The target was a DUF6036 domain-containing protein from Candidatus Helarchaeota archaeon.

Target sequence: MEEIKQEFKQILKKMEKFDKEYKKKLLFLGLINKYLKKMKSGIIILGGFAVQFYLAGEYLTRDVDLACDNKDALNDLLFALNFEKIGRHYFLDELDLAIEIPSSSISRNQQGRLFTIDIEGYEIQMLGIEDIVIDRVNAFTHWQSLEDGRLAKELLFIHFEQIDWNYLETRARDEHTDSELQKMKEEIIKQREENED

Starting nanobody, numbered sequentially rather than by an antibody scheme: QVQLQESGGGLVQAGGSLRLSCAASGNLSNALLVGWYRQAPGKERELVAGIKFGDILIYADSVKGRFTISRDNAKNTVYLQMNSLKPEDTAVYYCAVLRWSRGNFRRAYTYWGQGTQVTVSS

Here is the predicted structure of the unmutated complex.
Amino acid sequence: MEEIKQEFKQILKKMEKFDKEYKKKLLFLGLINKYLKKMKSGIIILGGFAVQFYLAGEYLTRDVDLACDNKDALNDLLFALNFEKIGRHYFLDELDLAIEIPSSSISRNQQGRLFTIDIEGYEIQMLGIEDIVIDRVNAFTHWQSLEDGRLAKELLFIHFEQIDWNYLETRARDEHTDSELQKMKEEIIKQREENED
Amino acid sequence: QVQLQESGGGLVQAGGSLRLSCAASGNLSNALLVGWYRQAPGKERELVAGIKFGDILIYADSVKGRFTISRDNAKNTVYLQMNSLKPEDTAVYYCAVLRWSRGNFRRAYTYWGQGTQVTVSS
């Protein structure tokens, strides 16, 4: 625990040179992940913070949702760094950071699509874009979240040529949201054709 | 407009190394992603490694620890150092640039190179 406290002080100085708040949060999560890996565990970025990464910071969220298979170890690290727990959230005012750990694991298919982010030599994993998109389409379809529908369309538009559509469409059928995804896809194709001029 | 030219592909035995280069003919300063994709026969194109926001590196888990992406801004060139190559790495490797204007996200475009073949024999 004393090692992580000293290393945290060092990365706080690095953070002062960053021009974007999400990079500071990524670097912090990378620090946490480094110490979890020493305990044969790790974190995976989920939810809105992953959306923010894929939208290049155009979407803002305070919450960082993580999957972690050793919640007790993560809890101990966060408390050693002076996080306060209120309900399900861990807060640190210094970073304007709120962490929630809604899951201990992700599916086998999701694990096969993870990416590793390297920032200043610190590493952390994040869900692939297709799994982030389907979560937003599900929220739109099943919970009538208009904002998540808008975010899904933005992600699809920007990353259209990078998306594994076979995987995404299979997930959508399994989630019973394939009709809405197809409507989004058709709308985006039309918009991209119109923007070629 | 961005034009991309890959080089450095070839035939190599398993465990060997290759270095791919991608020379760009346009400004990359506003790129959302500059990086490498690959496509194996019968598979979809997949991200291998990328640079986001100029300095954040991303790697597919299948290549993490074996591949290193880097960039030389003076030469406007992106490199992929591939070590400990496996037969599963056999694919056409494409350089890609995803550009997006922060004030006009409706104009996200991907520029692709022609691709360079990497073949890893067992």

Nothing was measured in a lab: every structure and outcome here came from computational prediction.

The first candidate was L57P+F105T. In CDR2, L57 made a backbone hydrogen bond with target D118, while F105 in CDR3 had no lasting contact. The binder was predicted to bind far less tightly, and no reliable complex emerged. Proline lacks a backbone NH and may have disrupted pairing with the target's strand, though the mutations were not separated.

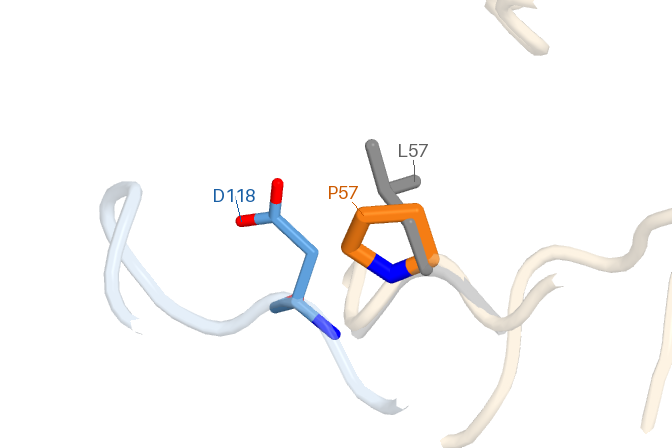
L57P near target D118, with the old side chain gray, the new one orange and target residues blue. Each close-up shows one of several predicted models, with close polar atoms joined by dashes; a bond that most other predictions lack is treated as absent in the text.

Next came F53V, in CDR2, where the binder's phenylalanine lay against target Y22, F53 and A56. The predicted verdict was stabilizing, and this became the template. Valine only grazed Y22 and A56, and binder D55 lost its salt bridge to target K23, but binder D61 gained hydrogen bonds to the backbone of target L114 and T116. The smaller residue perhaps let the binder settle better along that strand.

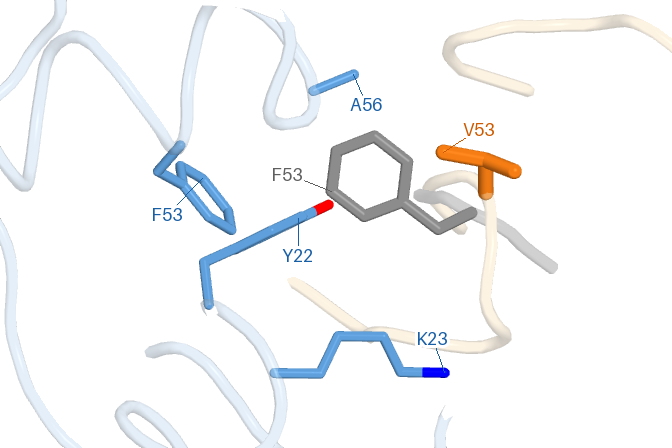
Binder F53V with target Y22, K23, F53 and A56.

N104R changed a CDR3 residue with no persistent target contact. The computed outcome was essentially no change, so the template stayed. Arginine found no partner either, which probably explained the tolerance, although neighboring contacts shifted.

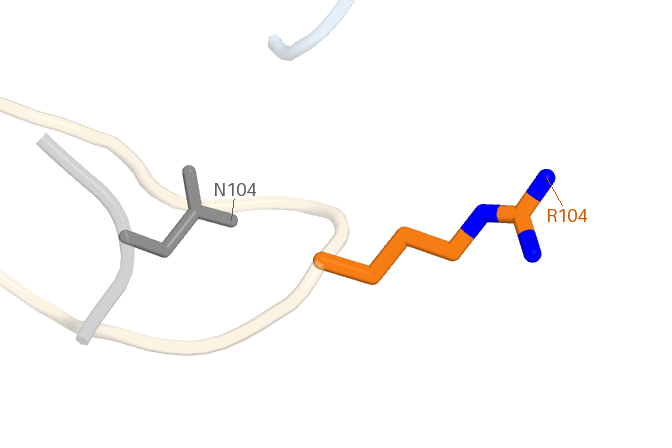
N104R, with no target residue close enough to draw.

In I56K+L98Y, CDR2's I56 had rested against target K23 and F53, and CDR3's L98 had brushed target I158, H159 and Q162. The pair appeared highly detrimental in the model, leaving no credible binding arrangement. Lysine may have put a positive charge beside K23 in otherwise greasy surroundings, or tyrosine may have been too bulky.

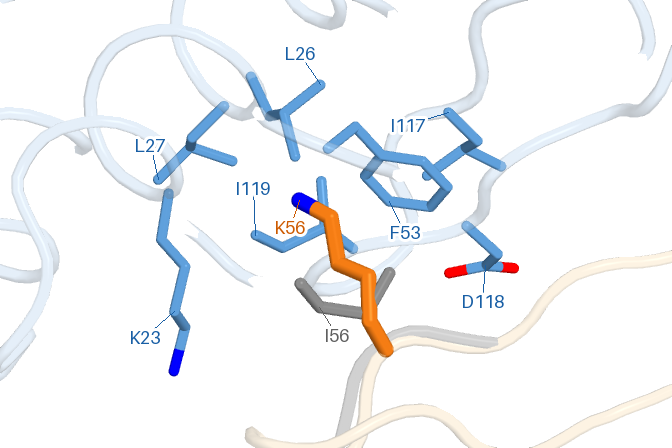
I56K with target K23, L26, F53, I117 and I119.

F105P removed a ring that, in the current template, lay against target E154, F157 and I158. It was predicted to preserve affinity and was not kept. Proline made no regular contact, but binder R107 now reached target F157, suggesting that the loop could compensate by rearranging.

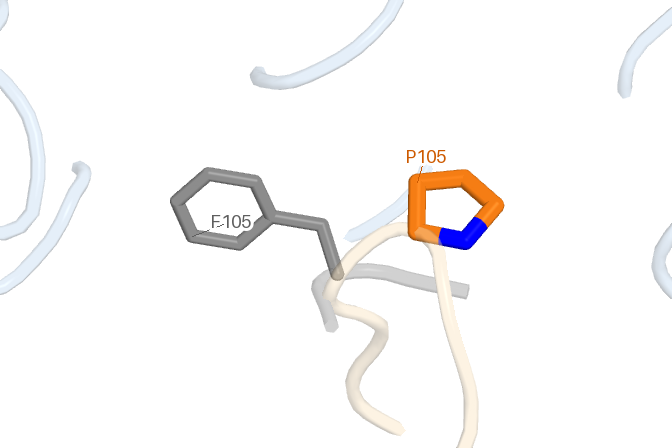
F105P, with no target residue near enough to show.

I58N altered a CDR2 side chain nestled against target F53 and I117. Predicted engagement faded sharply, and the model could not place the binder with confidence. Asparagine is similar in size but polar, so this patch likely needed a hydrophobic partner.

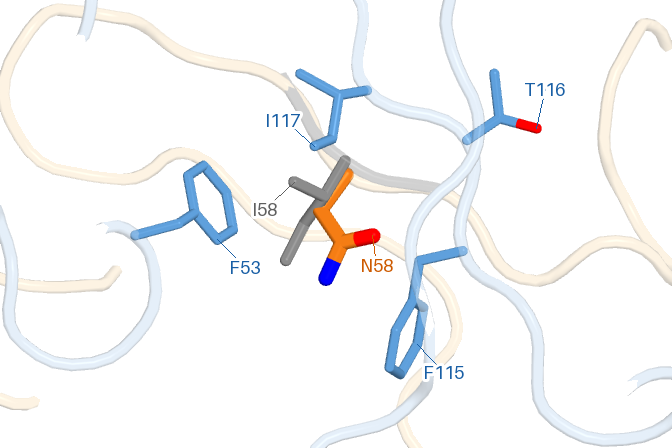
I58N with target F53, F115, T116 and I117.

F105T+R106G changed adjacent CDR3 residues. F105 touched target E154, F157 and I158, while R106 touched target F157 and hydrogen-bonded through its backbone to N195. Modelled binding was much weaker. Both replacements made only glancing contacts, and binder D61 lost its backbone bond to target L114. Since F105P had been tolerated, glycine's flexibility or the loss of both large side chains was a plausible cause.

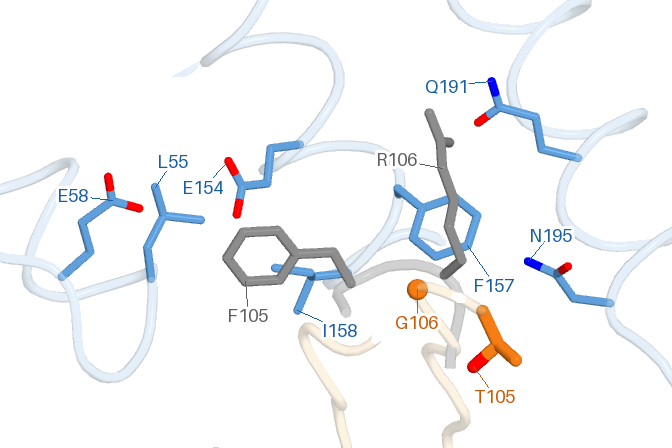
F105T+R106G with target E154, F157, I158 and N195.

Y59P was made where CDR2 shared a backbone hydrogen bond with target T116. The computed verdict was strongly destabilizing, with no dependable docking. Proline cannot donate that kind of bond and fits poorly within a strand, so it probably broke the pairing.

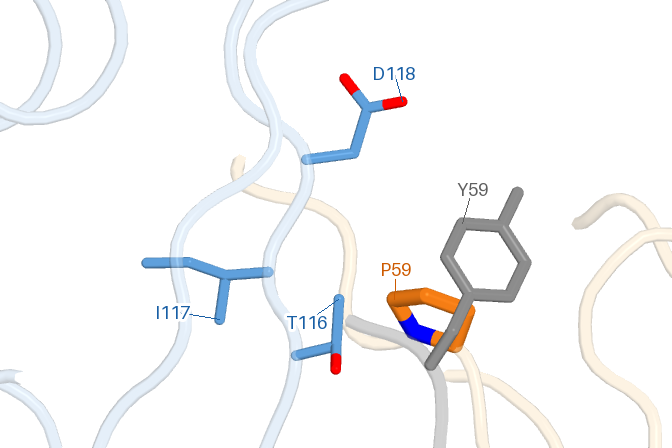
Y59P with target T116, I117 and D118.

In R102S+Y109E, both in CDR3, R102 had formed a salt bridge with target E58 while sitting near K20, and Y109 had lightly touched target E161. The predicted result was a steep decline. Neither new residue held a contact, and binder I56, I58 and D61 lost some of theirs. Removing a positive charge and adding a negative one may have suited this acidic region poorly.

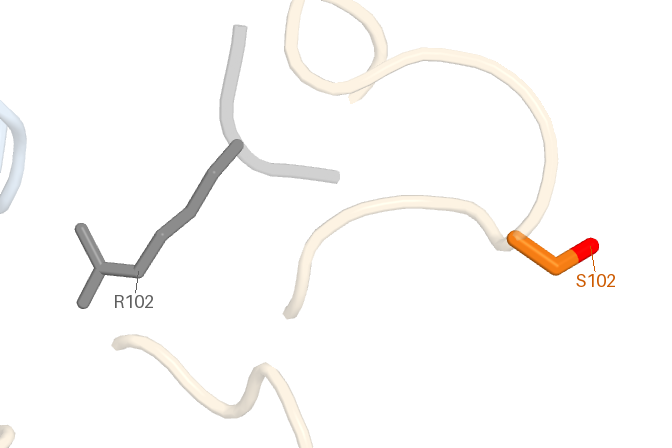
R102S, with no target residue within drawing range.

T110E replaced a CDR3 threonine that lay against target E161 and hydrogen-bonded to Q162. It appeared very harmful to predicted binding, and no convincing complex formed. The longer, negative side chain likely lost the hydrogen bond and was repelled by E161.

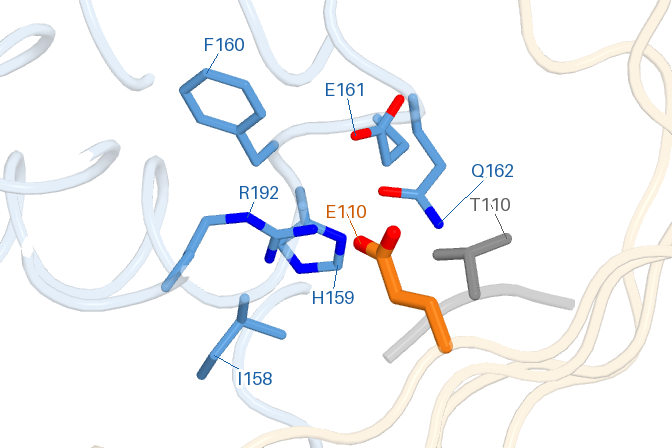
T110E with target E161, Q162 and R192.

L57Y+A108M involved the backbone link from L57 to target D118 and the contact of CDR3's A108 with target F157 and I158. The variant was predicted to lower affinity greatly, with no trustworthy placement. Tyrosine can still make backbone bonds, so crowding by either larger side chain was a possible explanation.

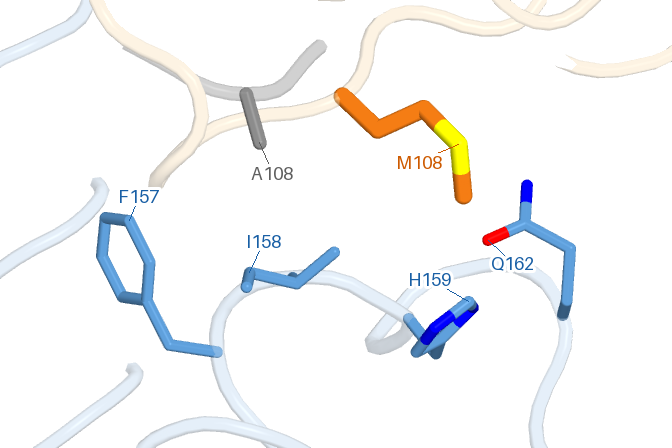
A108M with target F157, I158, H159 and Q162.

I56D+R106K revisited I56, against target K23 and F53, and R106, against target F157 and N195. Modelled engagement fell heavily, and the binder's position became uncertain. R106K kept the charge, whereas aspartate replaced a hydrophobic side chain. Both charges had now fared badly at 56, hinting at a need for nonpolar contact, though neither was tested alone.

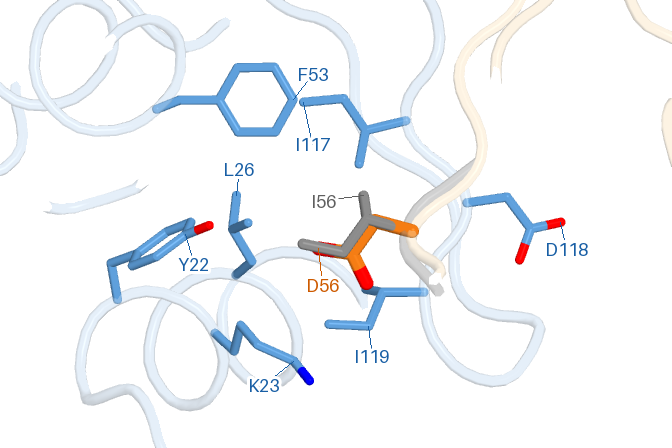
I56D with target K23, L26, F53, I117 and I119.

L57W+T110V changed the residue backbone-bonded to target D118 and the one contacting target E161 and Q162. The binder was expected to bind far less tightly, again without a reliable complex. Valine has threonine's shape but no hydroxyl, so a lost bond to Q162 could have mattered, as could tryptophan's bulk.

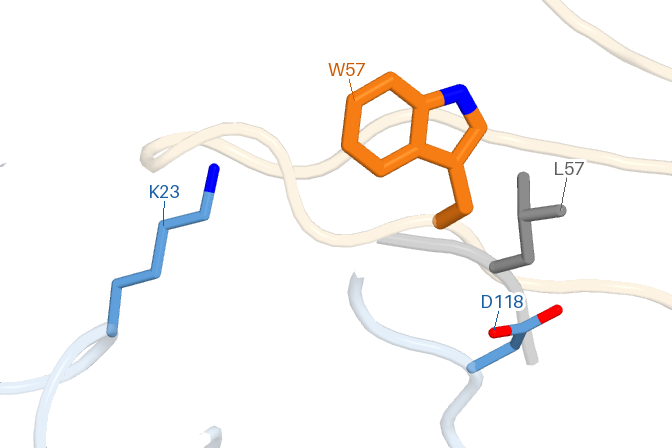
L57W with target K23 and D118.

K52W swapped a CDR2 lysine that leaned on target F53. The predicted verdict was stabilizing, making this the new template. Tryptophan touched target F53, Y54, A56 and H159, and its broad ring probably covered this largely aromatic patch better. The gain came even though binder R102 lost its salt bridge to target E58.

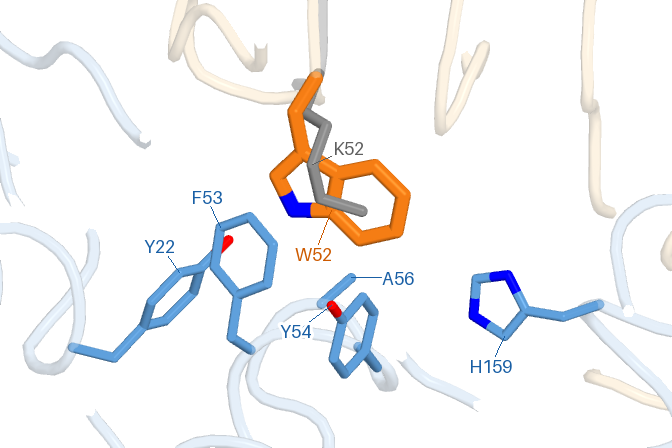
K52W with target Y22, F53, Y54, A56 and H159.

A108P changed an alanine that now touched only target I158. Computed binding was about the same, and the template was retained. Proline reached both F157 and I158, but binder R106 lost its contacts with target F157 and N195, so gains and losses may have cancelled.

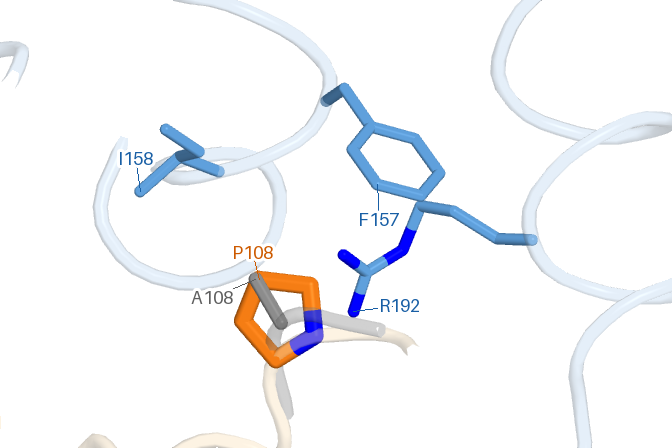
A108P with target F157, I158 and R192.

D55G+A108P combined that mutation, at the alanine beside target I158, with one at a CDR2 aspartate that had no stable contact. The pair appeared beneficial to predicted binding and became the template. Proline again met F157 and I158, and binder R102 regained its salt bridge to target E58. Because A108P alone had been neutral, D55G probably made the difference, by itself or together with proline. Glycine touched nothing consistently, so its contacts offered no explanation, but it may have eased the CDR2 turn.

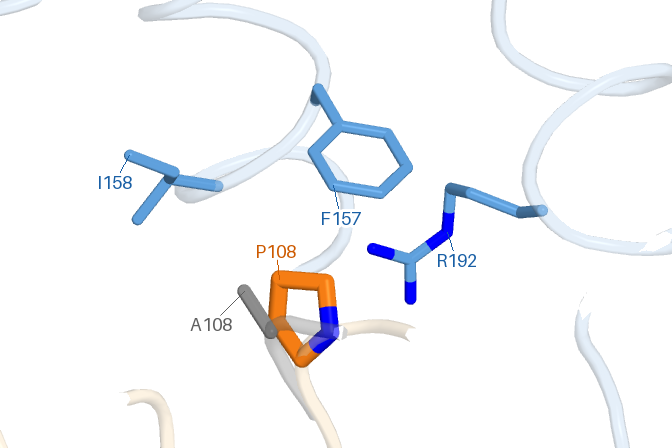
A108P, from D55G+A108P, with target F157, I158 and R192.

That candidate, carrying K52W+F53V+D55G+A108P, was the best overall, with a confidently modelled interface and far better predicted binding than the start.

Final sequence: QVQLQESGGGLVQAGGSLRLSCAASGNLSNALLVGWYRQAPGKERELVAGIWVGGILIYADSVKGRFTISRDNAKNTVYLQMNSLKPEDTAVYYCAVLRWSRGNFRRPYTYWGQGTQVTVSS

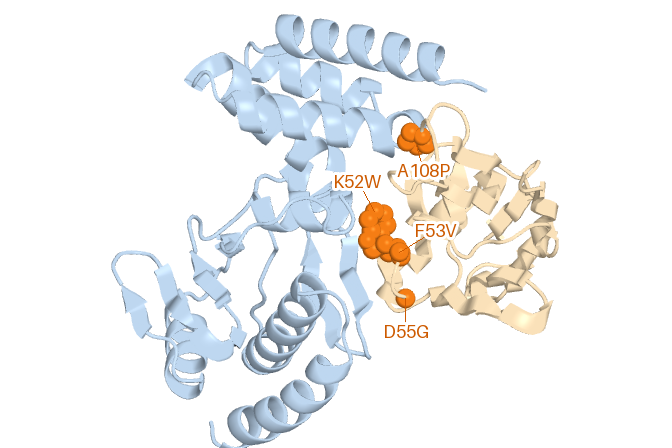
The final complex, with the target pale blue, the binder pale orange and mutated side chains as orange spheres.

For this target, the predictions favored a CDR2 paired along the strand, with backbone bonds from binder 57 and 59 to target D118 and T116, extended by framework D61 at target L114. They favored hydrophobic side chains next to that pairing: isoleucine at 58, probably also at 56, and tryptophan at 52 against target F53, Y54 and H159. Smaller residues suited binder 53 and apparently 55.

In CDR3, the favored arrangement had W100 and a compact alanine or proline at 108 against target F157 and I158, with T110 hydrogen-bonding to target Q162. Arginines complemented the nearby acidic residues, although individual salt bridges came and went. Positions 104 and 105 each tolerated a single mutation.

The clearest things to avoid were proline at 59, polar asparagine at 58 and glutamate at 110. Charge at 56, proline or aromatics at 57, methionine at 108, replacing R106 and making CDR3 more acidic also looked unfavorable, but that evidence came mainly from paired mutations.